The target was an archaeal DUF460 domain-containing protein, or possibly a single domain of it.

Target sequence: MSADLTRAAASVVQRGDGGTIVGIDSGATTAYAALDLDGNLLAMESRKNWGKGDFLRRLERWTPLIVASDTNPPLKFAKKVAATFNARLFAPPRSLTHREKCRITSDYGYGNTHERDALAAALKAYHTTAANKMRQVKRRFGTREAQERVMRGERMASL

The starting design was a minibinder of 64 residues: MTVLERVRELAEQGDYKEAARYIYSHVDEAYEEGDPELVARLQRLANRYRSKGPRAFREELRRL

Structure prediction before any mutation:
């Protein structure tokens, strides 16, 4: 492992004042989209033949709290990523269709369908699990630490 | 060429959608080149194109 891997690990920094929701599409081209806990897009990248180790190091910067797949059952690689970061794994109740992914992402400028699919997964996870709760936690407690605890599964009452 | 310089170049060419996408795709590079506040402003700029269009993008970019 090269100094680049050590440098990348050393440069891991919390982004957007906390952890993120990360959608993943894996294959010959692998993509991710990272949202903050208010649902704002922070980053979206894709690479052909992205090595799994390099991909995981790229995600370290984002501190994933939720890893999202656009399929049910979730992608095998999404399960691995979630386990690696000790994040919640999200899958939609059923696999998102092409039409649903286009609709969910219609206001975004993605560069290819893999980025679209990763973004759709992240947005679905945000809207299904987090949007109203994160707004409540932010208003009531005002800290990203409270948002992170609730996103990991802690009840608001225990804060 | 820094991420901010490339973003400005794309915006000058009228390529605002590509400028916004460039930001999202080069966040790691932006962190290496600047501080977290600059990166947050770039991310907000890219999100503003999506919600407010190219005029708002240009105006915010000028303040960077």
């Amino acid at each position: 492992m090269s100094a680049d891997l050590t440098r990348a690990a050393a440069s891991v920094v919390q982004r957007g004042d906390g952890g993120t929701i990360v959608g993943i599409d894996s294959g010959a081209t692998t993509a991710y989209a990272a949202l903050d806990l208010d649902g704002n897009l922070l980053a979206m990248e894709s690479r052909k033949n992205w090595g799994k180790g390099d991909f995981l190091r790229r995600l370290e910067r984002w501190t994933p709290l939720i890893v999202a797949s656009d399929t049910n059952p979730p992608l095998k690689f999404a399960k691995k990523v979630a386990a690696t970061f000790n994040a919640r794994l999200f899958a939609p109740p059923r696999s998102l269709t092409h039409r649903e992914k286009c609709r969910i992402t219609s206001d975004y400028g993605y560069g290819n369908t893999h980025e679209r699919d990763a973004l759709a997964a992240a947005l679905k996870a945000y809207h299904t699990t987090a949007a109203n709760k994160m707004r409540q936690v932010k208003r009531r407690f005002g800290t990203r630490e409270a948002q992170e605890r609730v996103m990991r599964g802690e009840r608001m009452a225990s804060l | 060429m820094t991420v901010l310089e490339r973003v400005r170049e794309l915006a000058e060419q009228g390529d605002y959608k590509e400028a916004a996408r460039y930001i999202y795709s080069h966040v790691d590079e932006a962190y290496e080149e600047g501080d977290p506040e600059l990166v947050a402003r770039l991310q907000r700029l890219a999100n503003r194109y999506r919600s407010k269009g190219p005029r708002a993008f240009r105006e915010e970019l000028r303040r960077l």

The site centred on a strand of the target, L42 to E45, and the loop residues N40 and L41 leading into it. It also took in a helix bearing R58, R61 and W62, a loop from S106 to G111, and the nearby E115. The binder faced this surface with its second and third helices. All structures and binding effects described here were computed rather than measured, and may be mistaken. Each mutant was compared with the parent sequence, meaning the best design at that point.

The first mutant swapped Y to F at position 24, in the binder's second helix, where the tyrosine lay against target L41, L42 and A43 and shared a backbone hydrogen bond with M44. With this swap, the design was predicted to rank far below the parent sequence as a binder. It could not be placed on the target with confidence. Phenylalanine retains both the ring and the backbone, so the hydroxyl seemed to matter, although the contacts did not show why.

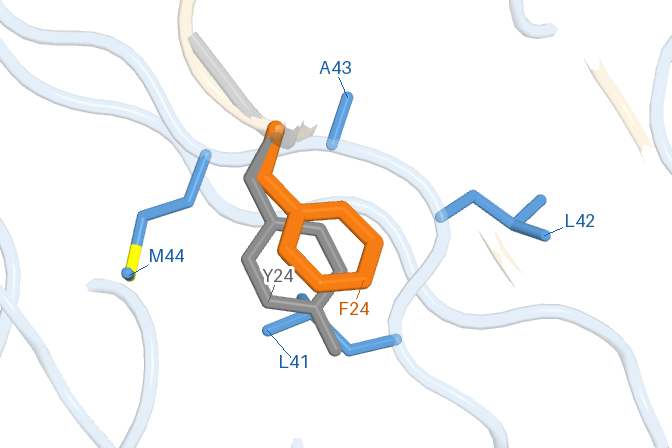
Y to F at position 24, overlaid on the parent pose, with the old side chain in gray, the new one in orange and target L41, L42, A43 and M44 in blue. Here and below, any dashes link polar atoms that lie close in one sampled model; the text counts only contacts that most of the models share.

Further along that helix, Y to T at position 31 replaced a ring that rested on target R15 and R61. The swap was predicted to be strongly affinity-reducing. No reliable complex emerged, perhaps because threonine is too short to offer arginines the broad face that a ring does.

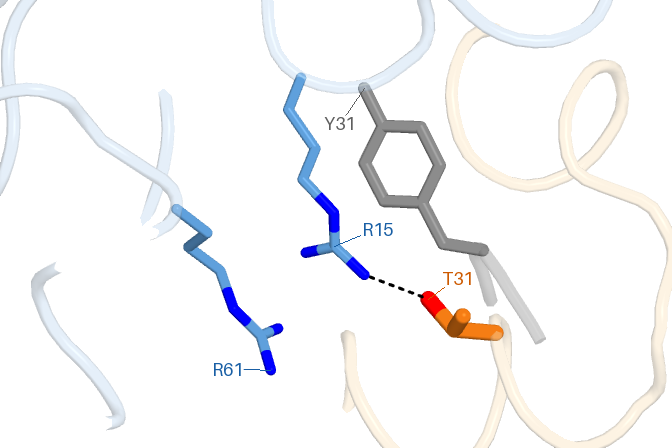
Y to T at position 31, with target R15 and R61.

The swap of D to G at position 28 removed a second-helix aspartate that formed salt bridges with target R58 and R61 but sat near the like charge of E45. Predicted recognition of the target was poorer than in the parent sequence. The binding geometry became uncertain. Glycine presumably gave up the salt bridges with nothing in return, and may also have loosened the helix.

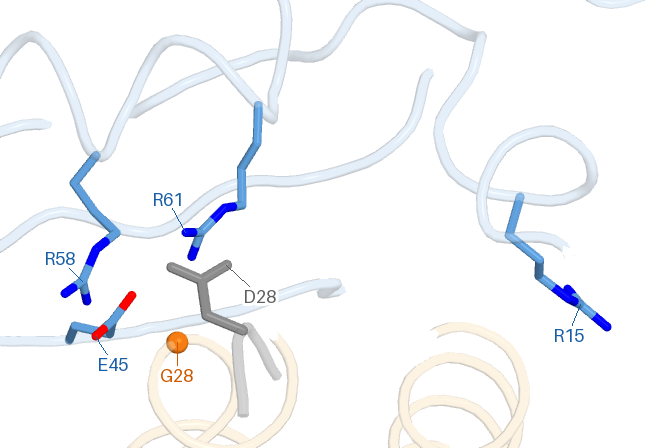
D to G at position 28, with target R15, E45, R58 and R61.

Another second-helix mutant carried S to A at position 25, where the serine hydrogen-bonded to the backbone of target M44. Its expected binding fell far below that of the parent sequence. The model gave no dependable placement, plausibly because alanine has no hydroxyl to offer the target strand.

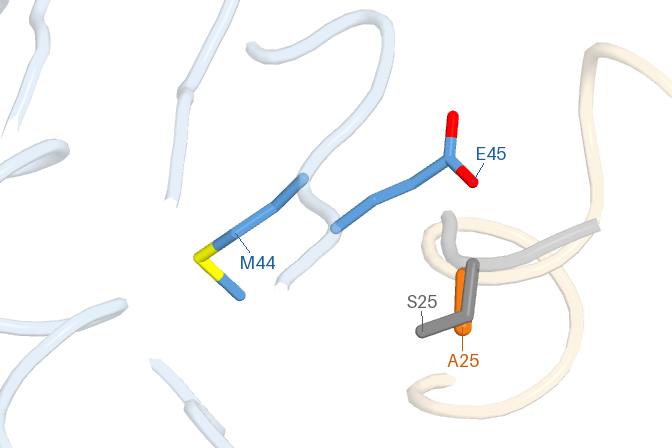
S to A at position 25, overlaid on the parent pose, with target M44 and E45.

Y to F at position 31 took only the hydroxyl from the ring that met target R15 and R61. The prediction classed this swap as affinity-reducing. The pose was again unresolved, but the penalty was smaller than with threonine, suggesting that ring and hydroxyl each contributed.

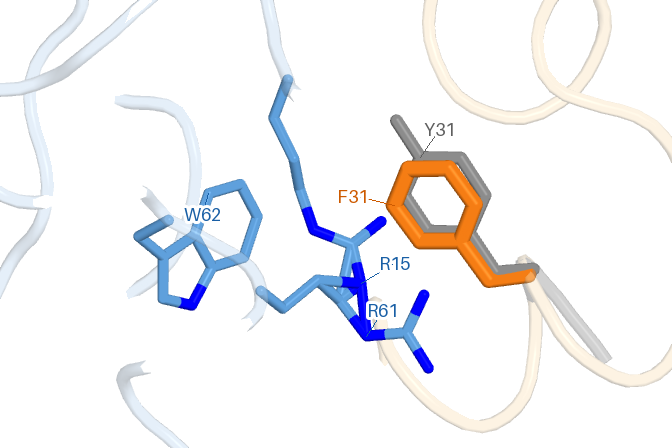
Y to F at position 31, overlaid on the parent pose, with target R15, R61 and W62.

The neighbouring swap, E to W at position 32, changed a residue with no persistent target contact. Modelled recognition was much poorer than in the parent sequence. No trustworthy pose was found, and the contacts left the loss unexplained.

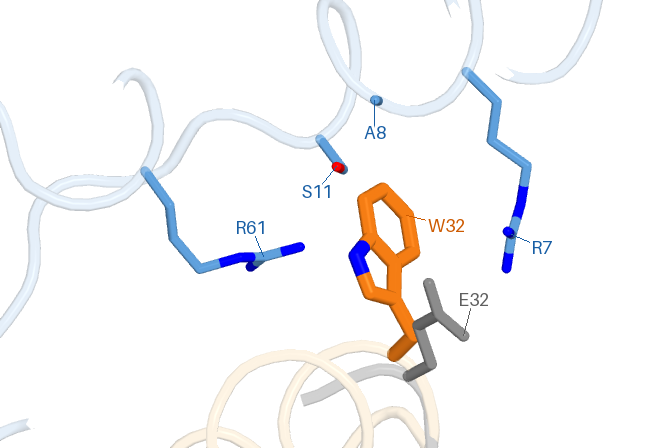
E to W at position 32, overlaid on the parent pose, with target R7, A8, S11 and R61.

D to F at position 28 put an aromatic ring in place of the aspartate that paired with target R58 and R61 beside E45. With this swap, the design likely ranked far above the parent sequence as a binder, and it became the new parent. F28 packed against target R58, R61 and W62. Elsewhere, binder K17 gained contact with target Y108, binder R21 lost target G111 and its salt bridge to E115, and binder Y24 lost target L42. Laying a ring against the arginines and tryptophan, while removing a negative charge near E45, apparently outweighed the lost salt bridges.

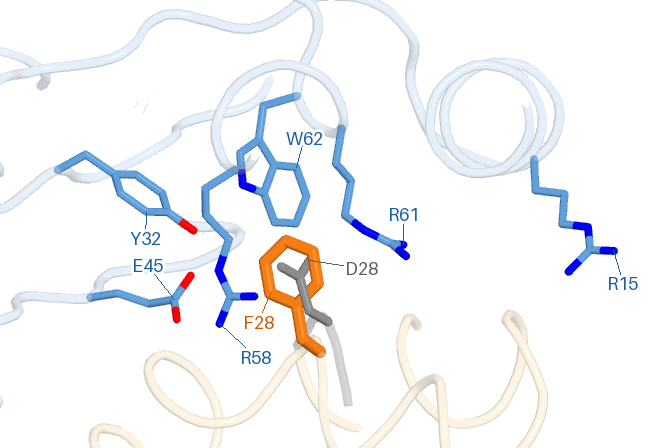
D to F at position 28, with target E45, R58, R61 and W62.

The next mutant carried R to Y at position 21, in the second helix, where the arginine now touched target G109 and Y110. The swap was predicted to be affinity-enhancing and was carried forward. Y21 kept those contacts, added target M44, G111 and E115, and hydrogen-bonded to E115 and the G111 backbone. Tyrosine probably suited this spot because its ring could span strand and loop while its hydroxyl reached polar partners.

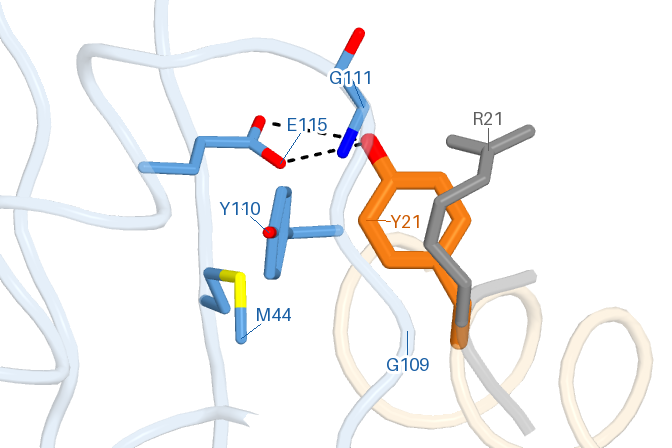
R to Y at position 21, with target M44, G109, Y110, G111 and E115.

F to I at position 28 replaced a ring that, in this parent, contacted target E45, R58, R61 and W62. Computed recognition was far poorer than in the parent sequence. I28 reached only the two arginines, and binder R50 lost touch with target D107. Hydrophobicity alone therefore seemed insufficient without the reach and flat face of the ring.

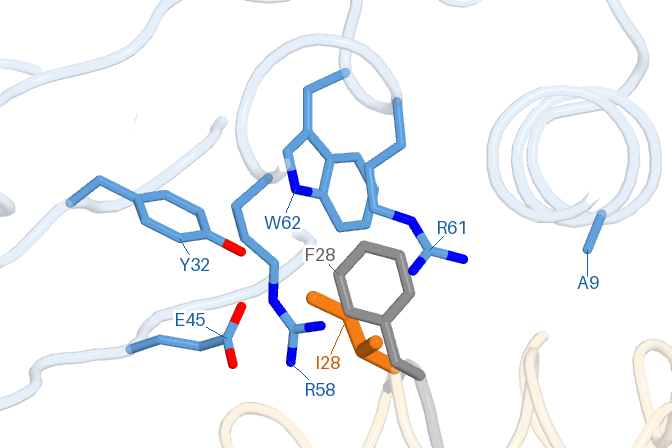
F to I at position 28, with target E45, R58, R61 and W62.

Y to F at position 21 altered the tyrosine that hydrogen-bonded to target G111 and E115. As a binder, this mutant was expected to rank far below the parent sequence. F21 still lay against target M44 and G109 to G111, but both hydrogen bonds and all contact with E115 were gone. A new bond from binder Y31 to the backbone of target Q14 did not compensate, which pointed to the Y21 hydroxyl as a major contributor.

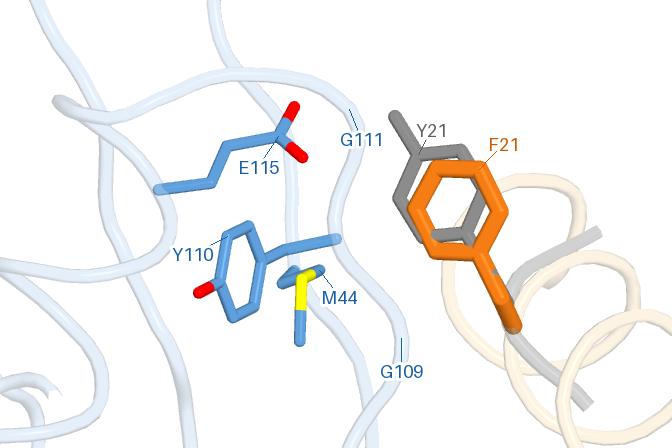
Y to F at position 21, with target M44, G109, Y110, G111 and E115.

V to I at position 27 added one carbon to a second-helix side chain that sat against target A43 and W62. The swap was modelled as affinity-reducing. I27 retained W62 but not A43, and a contact between binder P36 and target V12, which had appeared with Y21, was lost. The extra bulk may have nudged the helix away from the strand.

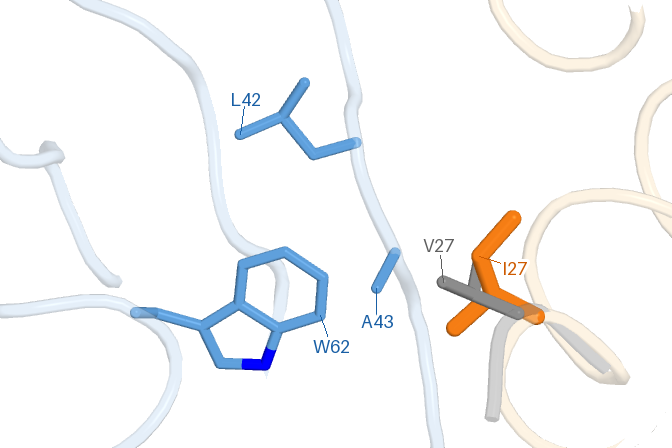
V to I at position 27, with target L42, A43 and W62.

E to L at position 32 exchanged a glutamate that still had no stable partner on the target. Recognition was predicted to be weaker than in the parent sequence. Leucine found no partner either, so the contacts offered no explanation. Since tryptophan had also fared poorly, the position may have favored a charged or polar residue.

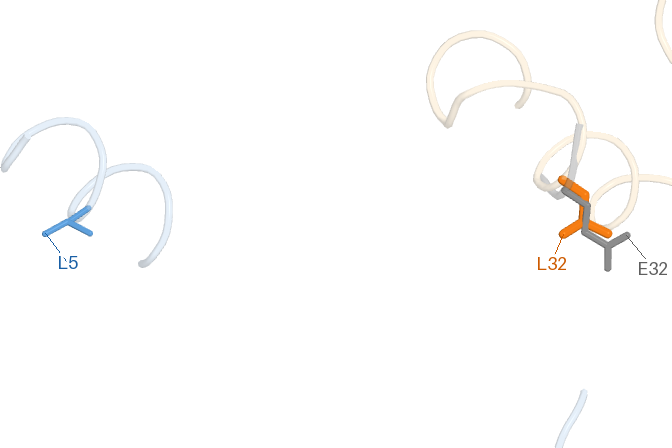
E to L at position 32, with target L5.

Y to D at position 24 placed a short acidic side chain where the tyrosine covered target L41 and A43 and bonded through its backbone to M44. The mutant's predicted binding ranked far below that of the parent sequence. It had no well-defined pose, consistent with the cost of setting a charge against a nonpolar patch.

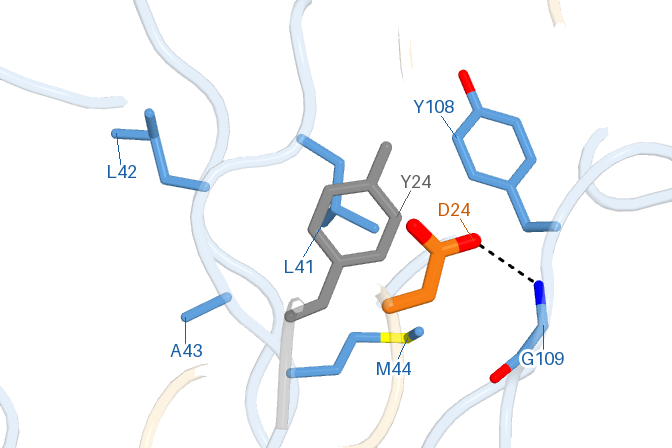
Y to D at position 24, with target L41 to M44, Y108 and G109.

In the binder's third helix, R to N at position 50 shortened a residue that touched target D107 and Y108 and hydrogen-bonded to the latter. The swap was computed to be affinity-enhancing, and it joined F28 and Y21 in the parent sequence. N50 kept only the packing against Y108, so added contacts could not account for the gain. One possibility was that a shorter side chain cost less to immobilise.

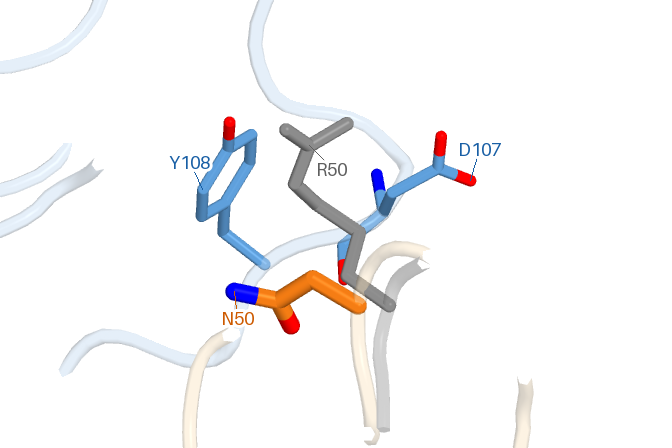
R to N at position 50, with target D107 and Y108.

S to F at position 25 enlarged a serine that by then only grazed target M44 and E45. Modelled recognition was far poorer than in the parent sequence. No convincing complex formed. Taken with the alanine mutant, this suggested that the position needed a side chain both small and polar.

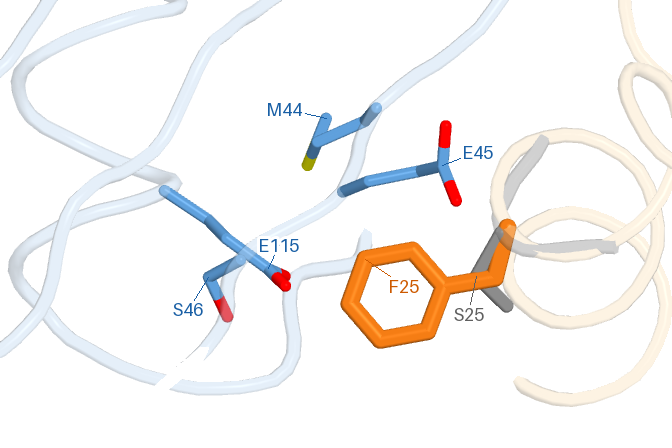
S to F at position 25, overlaid on the parent pose, with target M44, E45, S46 and E115.

N to Y at position 47 changed a third-helix asparagine that touched target N40 and hydrogen-bonded to the L41 backbone. With tyrosine there, the design was predicted to bind far less well than the parent sequence. Y47 still met N40 but made no bond to L41, implying that the compact amide had the geometry needed to reach that backbone.

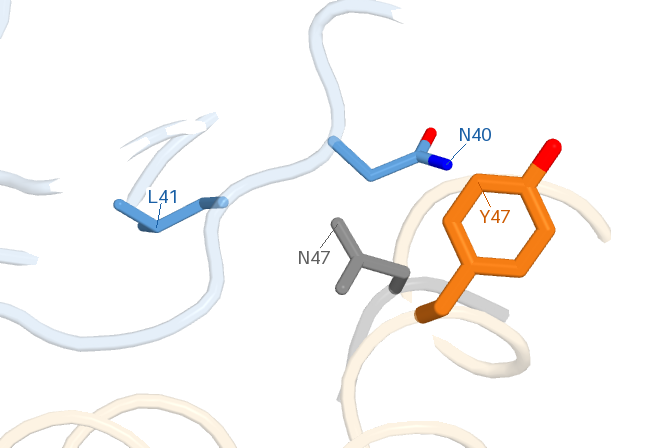
N to Y at position 47, with target N40 and L41.

Y to Q at position 31 substituted a flexible polar chain for the ring that leaned on target R61. The calculation marked this swap as affinity-reducing. Q31 touched target A9 instead of R61, so polarity without a ring appeared unable to hold the arginine contact.

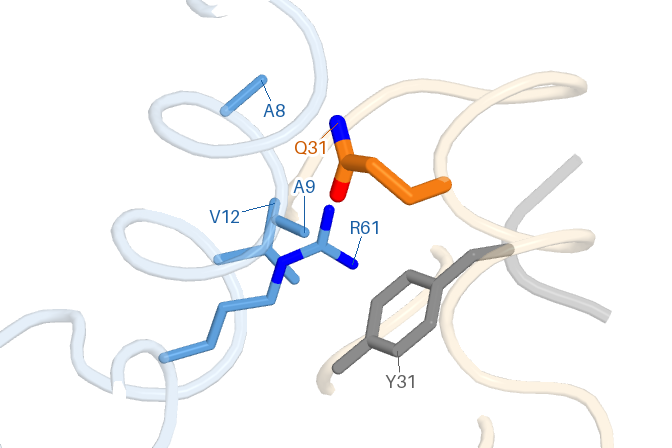
Y to Q at position 31, with target A8, A9, V12 and R61.

Y to K at position 24 introduced a positive charge where the tyrosine lay over target L41 and A43, alongside the M44 backbone. Expected recognition was much weaker than in the parent sequence. The binder could not be reliably positioned. As with phenylalanine and aspartate, the likely shortcoming was the lack of tyrosine's combined ring and hydroxyl.

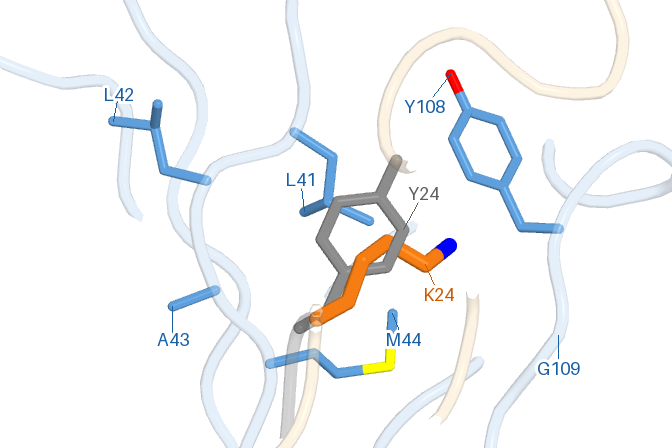
Y to K at position 24, overlaid on the parent pose, with target L41 to M44, Y108 and G109.

Y to R at position 21 restored the starting residue in place of a tyrosine that contacted target M44 and G109 to G111 and hydrogen-bonded to E115. This mutant ranked far below the parent sequence in predicted binding. R21 kept the loop contacts but engaged neither M44 nor E115, supporting the inference that ring and hydroxyl served better here than a complementary charge.

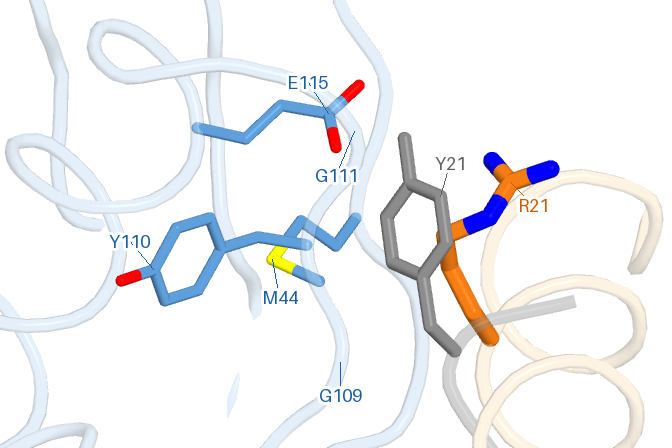
Y to R at position 21, with target M44, G109, Y110, G111 and E115.

The best design thus combined D to F at position 28, R to Y at position 21 and R to N at position 50. Its interface was modelled with confidence, and it was predicted to bind far better than the starting design.

Final sequence: MTVLERVRELAEQGDYKEAAYYIYSHVFEAYEEGDPELVARLQRLANRYNSKGPRAFREELRRL

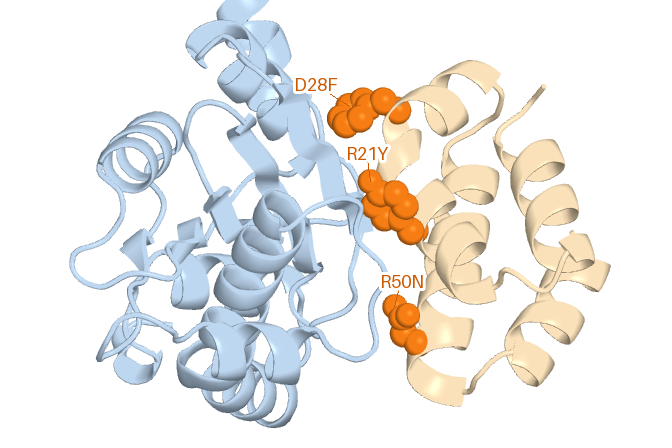
The final complex, with the target in pale blue, the binder in pale orange and the changed side chains Y21, F28 and N50 as orange spheres.

Overall, the predictions favored a binder whose second helix laid a row of aromatic side chains across the site. They favored tyrosine at position 21, against target M44 and the G109 to G111 loop and bonded to E115, and tyrosine at position 24, over target L41 and A43 with its backbone bonded to M44. Phenylalanine was preferred at position 28, against target R58, R61 and W62, and tyrosine at position 31, on target R61. Between the rings, the small S25 and V27 were preferred to the alternatives tried, while K17, which was never varied, touched target Y108 and G109. On the third helix, the predictions favored asparagine at position 47 for the target L41 backbone and at position 50 beside target Y108, with the untested Q43 bonding to the target L42 backbone. They disfavored removing the hydroxyls of these tyrosines, replacing the rings with aliphatic, polar or charged side chains, enlarging positions 25, 27 or 47, stripping the hydroxyl from S25, and making position 32 hydrophobic.